Shaping an antibody against Competence protein A

The target, Competence protein A from Luteitalea: MSVFTLTPRQFDIVTRVAKGYTDQQIADQLGISPRTVSNSLARIYDRIGTSGRVNLAVLHATGKLLLRPEV

The starting antibody Fv: VH: QVQLVQSGAEVKKPGASVKVSCKASGYTFDKYFMSWVRQAPGQGIEWMGWIVAYYSVTNYAQKVQGRVTMTTDRSTSTAYMDLRSLRSDDTAVYYCARSHEIIVKEPLKKSEKIVWGQGTTVTVSS VL: DVVMTQSPLSLPVTLGQPASISCRSSQSFLDSDDDTDLNWFQQRPGQSPRRLIYKISNLDSGVPDRFSGSGSGTDFTLKISRVEAEDVGFYYCMQNLQDYPTFGGGTKVEIK

Backbone model:
Amino acid sequence: MSVFTLTPRQFDIVTRVAKGYTDQQIADQLGISPRTVSNSLARIYDRIGTSGRVNLAVLHATGKLLLRPEV
Amino acid sequence: QVQLVQSGAEVKKPGASVKVSCKASGYTFDKYFMSWVRQAPGQGIEWMGWIVAYYSVTNYAQKVQGRVTMTTDRSTSTAYMDLRSLRSDDTAVYYCARSHEIIVKEPLKKSEKIVWGQGTTVTVSS
Amino acid sequence: DVVMTQSPLSLPVTLGQPASISCRSSQSFLDSDDDTDLNWFQQRPGQSPRRLIYKISNLDSGVPDRFSGSGSGTDFTLKISRVEAEDVGFYYCMQNLQDYPTFGGGTKVEIK
Repeated sequence: MSVFTLTPRQFDIVTRVAKGYTDQQIADQLGISPRTVSNSLARIYDRIGTSGRVNLAVLHATGKLLLRPEV
Repeated sequence: QVQLVQSGAEVKKPGASVKVSCKASGYTFDKYFMSWVRQAPGQGIEWMGWIVAYYSVTNYAQKVQGRVTMTTDRSTSTAYMDLRSLRSDDTAVYYCARSHEIIVKEPLKKSEKIVWGQGTTVTVSS
Repeated sequence: DVVMTQSPLSLPVTLGQPASISCRSSQSFLDSDDDTDLNWFQQRPGQSPRRLIYKISNLDSGVPDRFSGSGSGTDFTLKISRVEAEDVGFYYCMQNLQDYPTFGGGTKVEIK
């Protein structure tokens, strides 16, 4: 079973991807640039080996994407 | 109340192994990260890794990769850290620490309090 | 590995006076797309560590407002505006941005 930990920024982005927001909407909500959002997603996709936003949303919904621990 | 109680002090020789226990109470044991750190005498804190009992998933610091095994016994709510091939520079106080629960809704709102065990002194000497 | 270097190693202070502790990382956090996850921990004599500050400047629950954090890039600072007797102990910075957390070597705060 593959479970992945995400940084706080990555977790915030993925949570919003799972709600169906666009990169621009996520950027606006988090107060960051759309390029930052797309760069973060690219790194997440590469690490997880996912094929896109739908699969990422499924992984989130099934509890496979966790916020990394404080220590 | 949330509490982590660790096993007692250990004295070991180089080449031996040590297994430190951390018994948890007051929360849903398998649904939280459990981290292990250590602190050598007069030194800073070194992160060793964490385990999530629910998924049986671990993440180890590279420095101890291959020598450490973290496990849990969910029936007794106890986490274990087993460090093998001990060296004198493994002498330290070892701490378990409970981090946040694995399912988090709002990570930017409020930081959940980290709960620490009391520490376990492991001394490695010839 | 990201190396965190603290200064000073020992900081004798007078009660009621300010104290300042520096932490420098071996890698710049300005190149990261993530928030800078730079934390400060306190360890009083004979006690387990306690987090004081997370993400540079946010006070953890129950931490007095005489503690503050600041910084960016590679340079970060913990300040105590007025040192009290209970502030004696070791202070550690910790980064949690890269593969796994790393701590600074610590700064001992003591009353002179």

The site combines a helical surface, including target Pro8 to Asp12, with a strand and tail running from Leu65 to Val71. Antibody residues are labelled VH or VL and numbered sequentially along each chain. All structures and binding outcomes here are computed, not measured.

The first candidate has isoleucine in place of VH Pro107, in CDR-H3, and is expected to be a stronger binder. Proline rests against target Phe11 and Leu67; isoleucine keeps both and also reaches Pro8 and Asp12. Its branched side chain probably covers this largely nonpolar patch more fully. This becomes the best design so far.

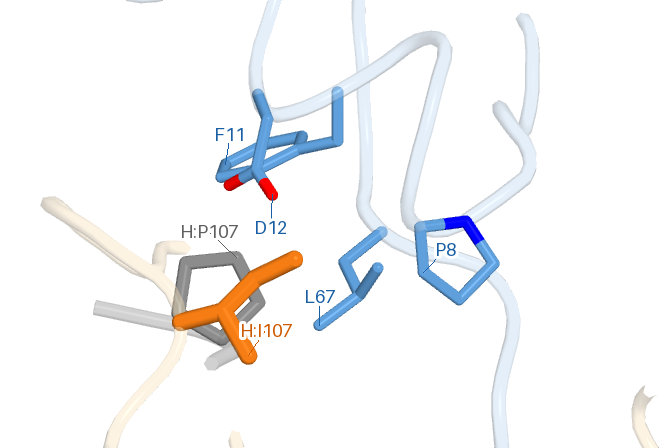
Isoleucine (orange) in place of VH Pro107 (gray), with target Pro8, Phe11, Asp12 and Leu67 (blue). Throughout, dashed lines are the polar contacts of just the one model drawn; the discussion ignores those that don't recur across predictions.

With proline in place of VH Ile102, a weaker binder is expected. Proline still touches target Leu66 and adds a backbone hydrogen bond with Leu67, but VH Phe33 loses target Thr5, and VH Tyr55 loses Met1 and Val3. The rigid ring may shift how the loops sit. Isoleucine stays.

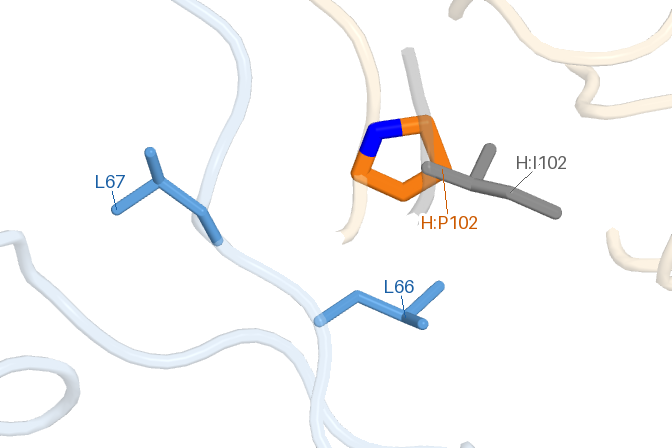
Proline in place of VH Ile102, with target Leu66 and Leu67.

Tyrosine in place of VH Phe33, together with phenylalanine in place of VL Asp33, is expected to give a weaker binder. Tyrosine hydrogen-bonds to the target's Leu67 backbone but leaves Thr5, while phenylalanine trades a salt bridge with target Arg43 for packing against Asn39 and Arg43. Either could be responsible, and neither is kept.

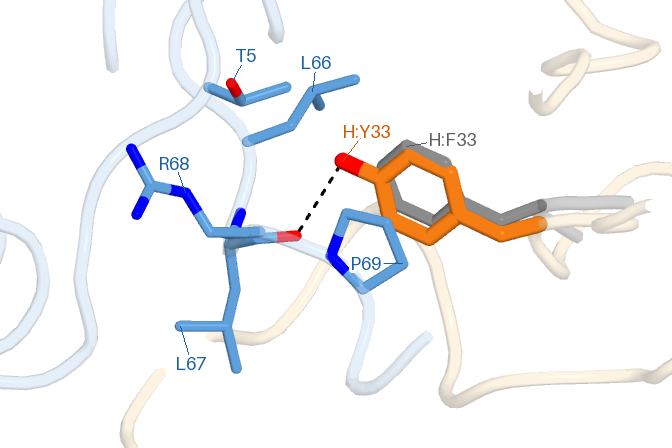
Tyrosine in place of VH Phe33, with target Thr5 and Leu66 to Pro69.

Glycine in place of VH His100 leaves expected binding about the same. Histidine's packing along target Leu67 to Glu70 disappears, as do its hydrogen bonds to the target backbone. Glycine's backbone bonds to Glu70, and neighbouring VH Ser99 gains bonds to Glu70 and Val71, which may compensate. Histidine remains.

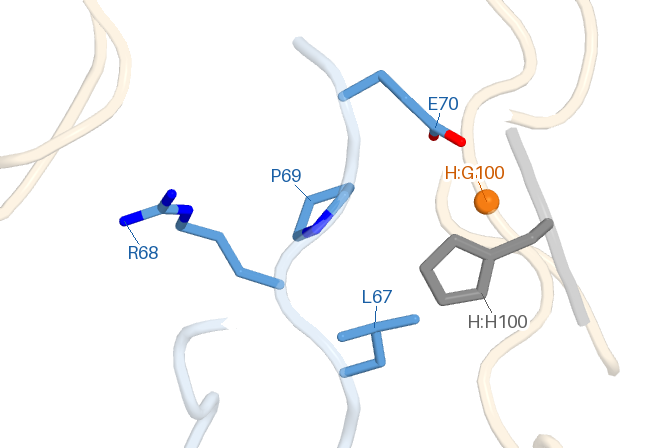
Glycine in place of VH His100, with target Leu67 to Glu70.

A candidate with arginine in place of VH Ser99 and leucine in place of VH Ile103 is expected to be a much weaker binder. Arginine extends serine's contact with target Pro69 to Glu70 without forming a salt bridge, and leucine settles against Gly63, which isoleucine only grazed. Elsewhere, VL Asp37 loses its salt bridge with target Arg68. These shifts hardly explain so large a drop, and the pair is discarded.

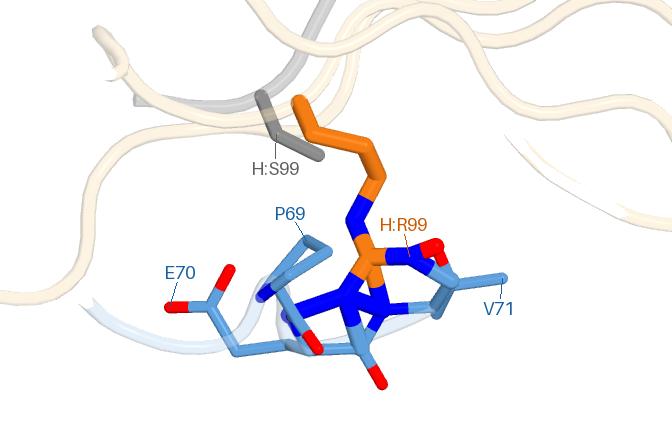
Arginine in place of VH Ser99, with target Pro69, Glu70 and Val71.

Little change is expected from tyrosine in place of VH Lys105. Lysine has no lasting contact, and tyrosine merely brushes target Phe11 and Thr15, so the ring probably buries little surface. Lysine is retained.

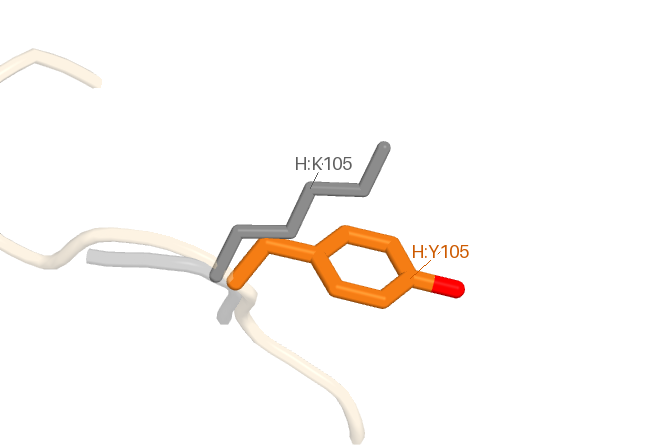
Tyrosine in place of VH Lys105, with no target residue near enough to draw.

Pairing asparagine in place of VH Tyr55 with isoleucine in place of VH Glu106 yields what is expected to be a weaker binder. The CDR-H2 tyrosine lies against target Met1, Val3 and Leu66 and hydrogen-bonds to the Gly63 backbone; asparagine maintains none of this. Isoleucine only skims Thr15 and Lys19, where glutamate had no stable contact. Losing the ring is a plausible cause, though not tested alone. Both substitutions are dropped.

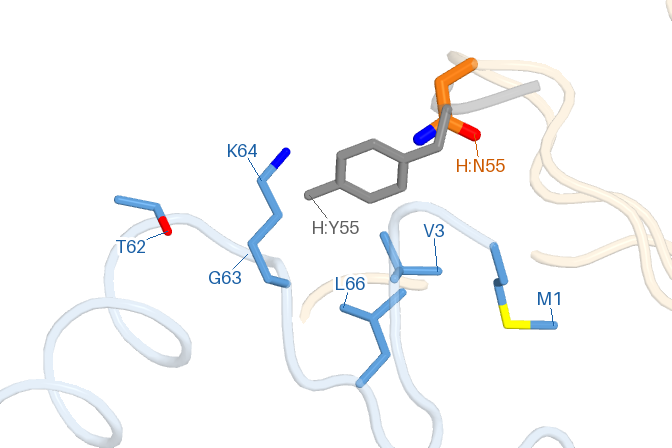
Asparagine in place of VH Tyr55, with target Met1, Val3, Gly63 and Leu66.

Phenylalanine in place of VL Leu97, in CDR-L3, is expected to bind about as well. Both residues lie at the fringe of target Arg68, apparently leaving extra bulk little to do. Leucine stays.

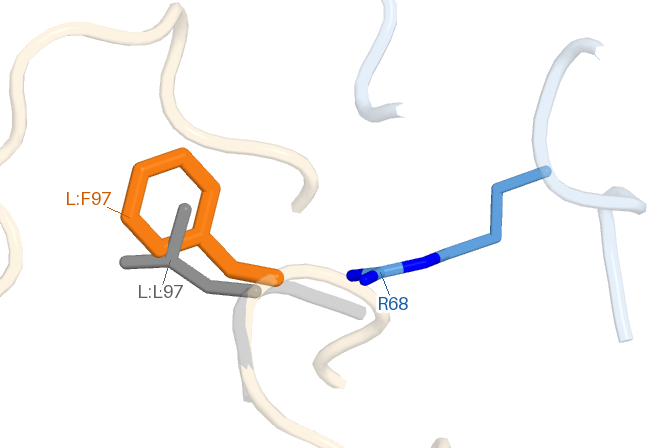
Phenylalanine in place of VL Leu97, with target Arg68.

Expected binding is also similar with glutamine in place of VL Asn96. The longer amide preserves hydrogen bonds with target Arg68 and the Pro69 backbone, but loses the one to the Glu70 backbone, which VH Ser99 now engages. Asparagine remains.

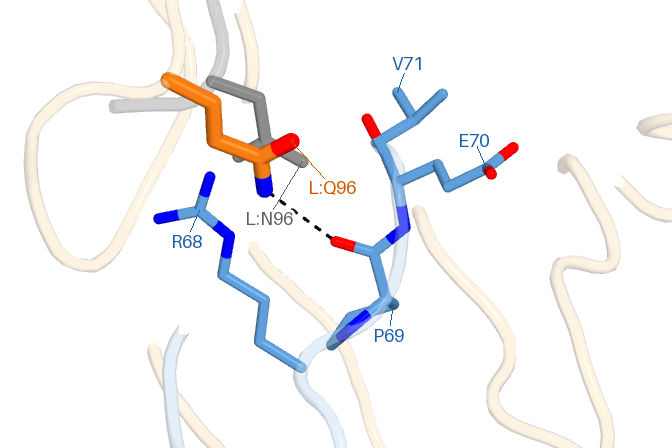
Glutamine in place of VL Asn96, with target Arg68 to Val71.

Glycine in place of VH Ser99, with leucine in place of VH Ile107, makes no clear difference to expected binding. Glycine gives up contact with target Pro69, while leucine covers the same patch as isoleucine, suggesting that either aliphatic shape fits. Neither is adopted.

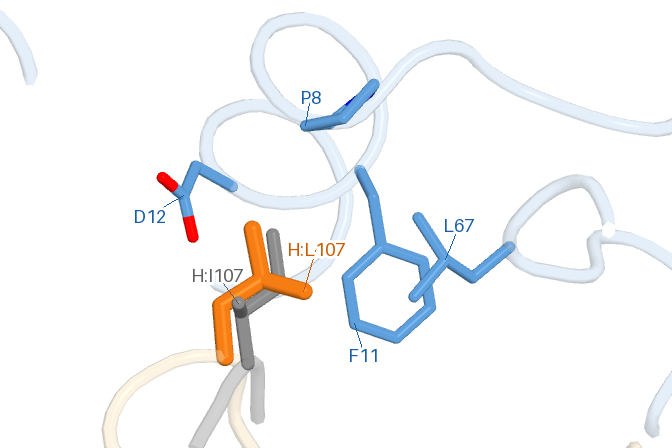
Leucine in place of VH Ile107, with target Pro8, Phe11, Asp12 and Leu67.

The candidate with histidine in place of VH Phe33 and asparagine in place of VH His100 is expected to be a stronger binder. VH His33 gives up packing on target Thr5 and Leu66, keeps Pro69 and hydrogen-bonds to the Leu67 backbone. VH Asn100 bonds to the backbone of Arg68 and Glu70, where histidine bonded to Leu67 and Arg68, and VH Ser99 gains bonds to the Glu70 and Val71 backbone. An extended tail exposes backbone groups, which these polar side chains may satisfy better. The credit belongs to the pair, and this becomes the best design so far.

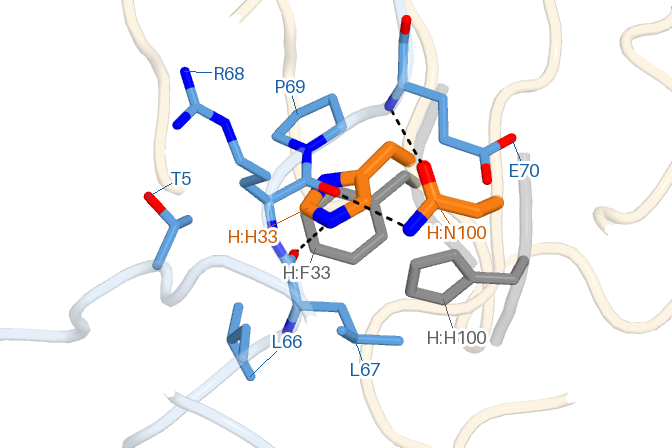
Histidine in place of VH Phe33 and asparagine in place of VH His100, with target Thr5 and Leu66 to Glu70.

Alanine in place of VH Ser35 is expected to make a weaker binder. Serine touches target Val71 and hydrogen-bonds to its backbone; alanine does neither, and VH Ser99 loses its bond there too. The hydroxyl probably helps anchor the tail, so serine is kept.

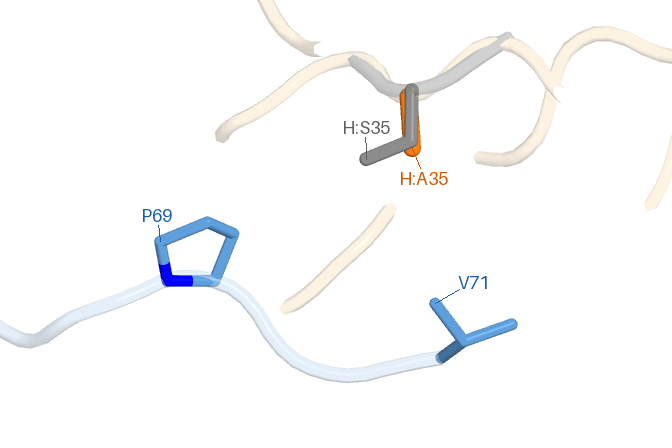
Alanine in place of VH Ser35, with target Pro69 and Val71.

A weaker binder is expected from phenylalanine in place of VH His33 combined with histidine in place of VL Asp33. Phenylalanine lies against target Leu66, Leu67 and Pro69 but cannot supply histidine's hydrogen bond to Leu67. The VL histidine loses aspartate's links to target Arg9 and Arg43. The effects cannot be separated, and both are set aside.

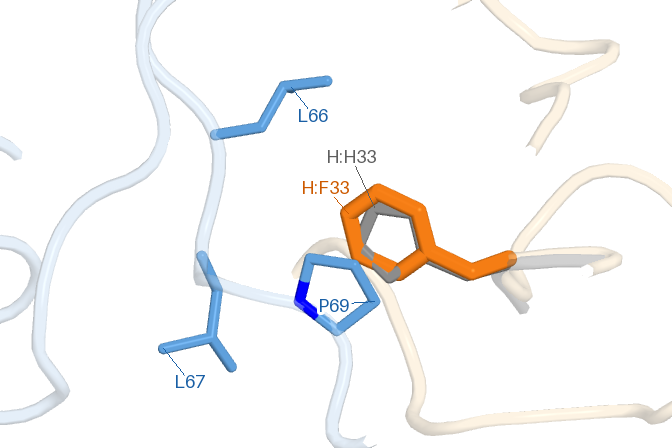
Phenylalanine in place of VH His33, with target Leu66, Leu67 and Pro69 and the old binder overlaid on the new pose.

With isoleucine in place of VH Val104 and glycine in place of VL Leu97, the candidate is expected to be a weaker binder. Although larger, isoleucine only grazes target Phe11 and Leu67, against which valine sits closely. Glycine loses the backbone hydrogen bond that leucine makes to target Arg68 in the best design so far. Poorer fit or added flexibility could be responsible; neither substitution stays.

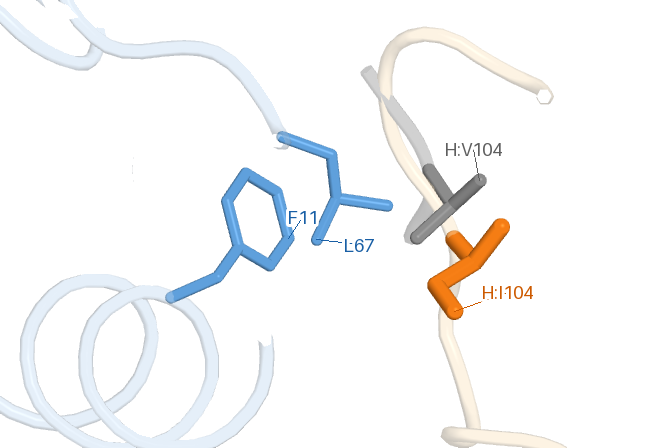
Isoleucine in place of VH Val104, with target Phe11 and Leu67.

Lysine in place of VH Ser99 is expected to be roughly neutral. It exchanges serine's bonds to the target's Glu70 and Val71 backbone for a salt bridge with Glu70, while VH His33 loses its bond to Leu67. Gains and losses may cancel, and serine remains.

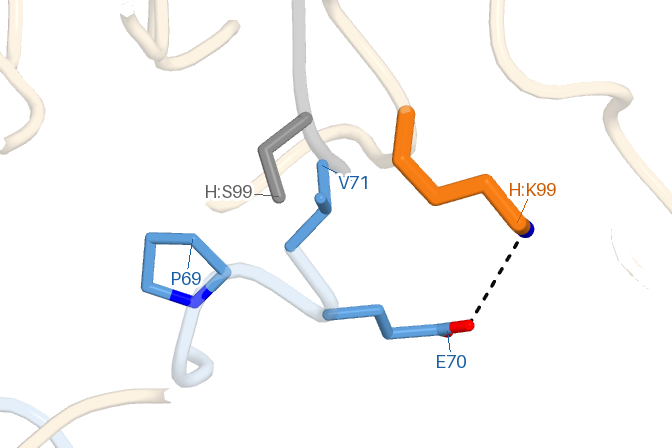
Lysine in place of VH Ser99, with target Pro69, Glu70 and Val71.

Serine in place of VL Asp33, in CDR-L1, leaves expected binding essentially unchanged. Both the backbone hydrogen bond to target Arg9 and the salt bridge with Arg43 vanish, suggesting that they contribute little, perhaps because water competes for these groups. Aspartate is retained.

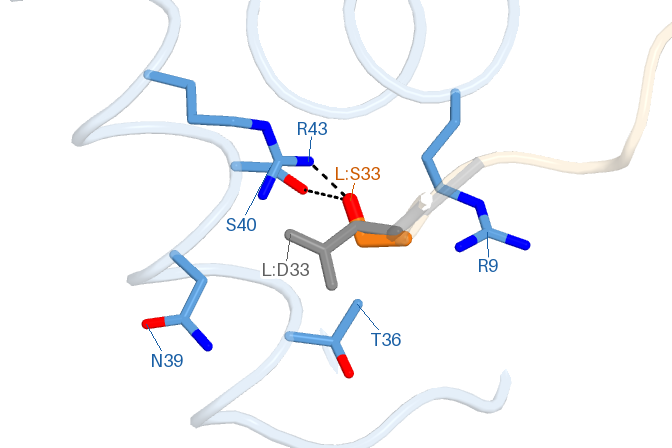
Serine in place of VL Asp33, with target Arg9, Thr36, Asn39, Ser40 and Arg43.

Aspartate in place of VH Asn100, alongside phenylalanine in place of VL Asn96, is expected to produce a much weaker binder. Both asparagines hydrogen-bond to the target's tail, but the new complex cannot be modelled reliably enough to assign contacts. Negative charge near target Glu70, or a bulky ring in a polar spot, might be the cause. Both are rejected.

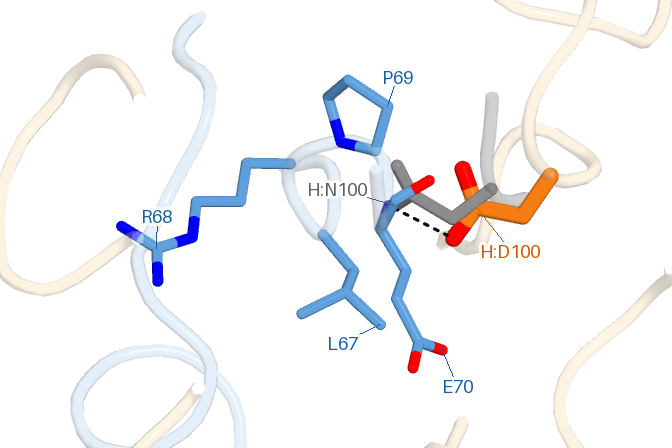
Aspartate in place of VH Asn100, with target Leu67 to Glu70.

For threonine in place of VL Asn96, expected binding is about the same. Asparagine's bonds to the target's Pro69 and Glu70 backbone go, but threonine keeps the backbone bond to Arg68 and adds a side-chain bond to it. Several polar residues seem to serve here, and asparagine stays.

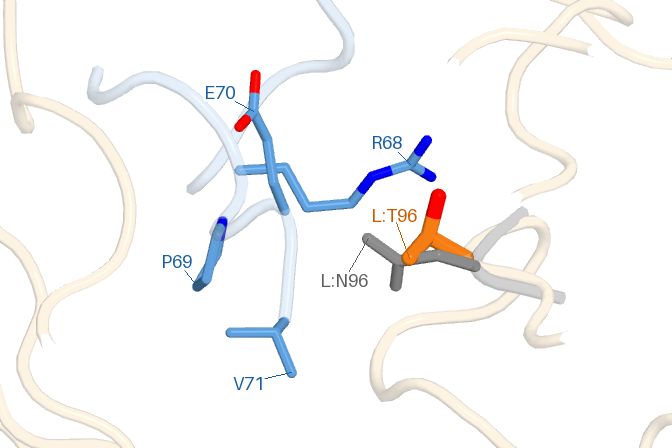
Threonine in place of VL Asn96, with target Arg68 to Val71.

The best design overall carries VH His33, Asn100 and Ile107. It is expected to be a stronger binder than the starting antibody, with moderate confidence in the modelled interface.

Its sequence: VH: QVQLVQSGAEVKKPGASVKVSCKASGYTFDKYHMSWVRQAPGQGIEWMGWIVAYYSVTNYAQKVQGRVTMTTDRSTSTAYMDLRSLRSDDTAVYYCARSNEIIVKEILKKSEKIVWGQGTTVTVSS VL: DVVMTQSPLSLPVTLGQPASISCRSSQSFLDSDDDTDLNWFQQRPGQSPRRLIYKISNLDSGVPDRFSGSGSGTDFTLKISRVEAEDVGFYYCMQNLQDYPTFGGGTKVEIK

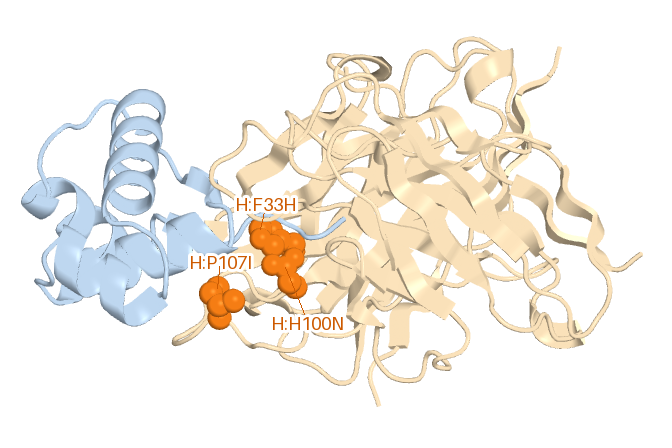
The final complex, with the target pale blue, the antibody pale orange and the side chains changed from the start as orange spheres.

For this target, the predictions favor aliphatic cover over Pro8, Phe11 and Leu67, from isoleucine or probably leucine at VH 107, with VH Val104 alongside. Near target Leu66 they favor keeping VH Ile102 and, less certainly, the ring of VH Tyr55. Along the tail they favor uncharged hydrogen-bonding side chains: VH His33 with Asn100, VH Ser35 at target Val71, and asparagine, glutamine or threonine at VL 96.

The predictions disfavor proline at VH 102 and losing the hydroxyl at VH 35. Above all, they warn against VH Arg99 with Leu103, and VH Asp100 with VL Phe96, each tested only as a pair. Rings at VH 105 or VL 97 offer no expected gain, and the salt bridge to target Arg43 appears dispensable.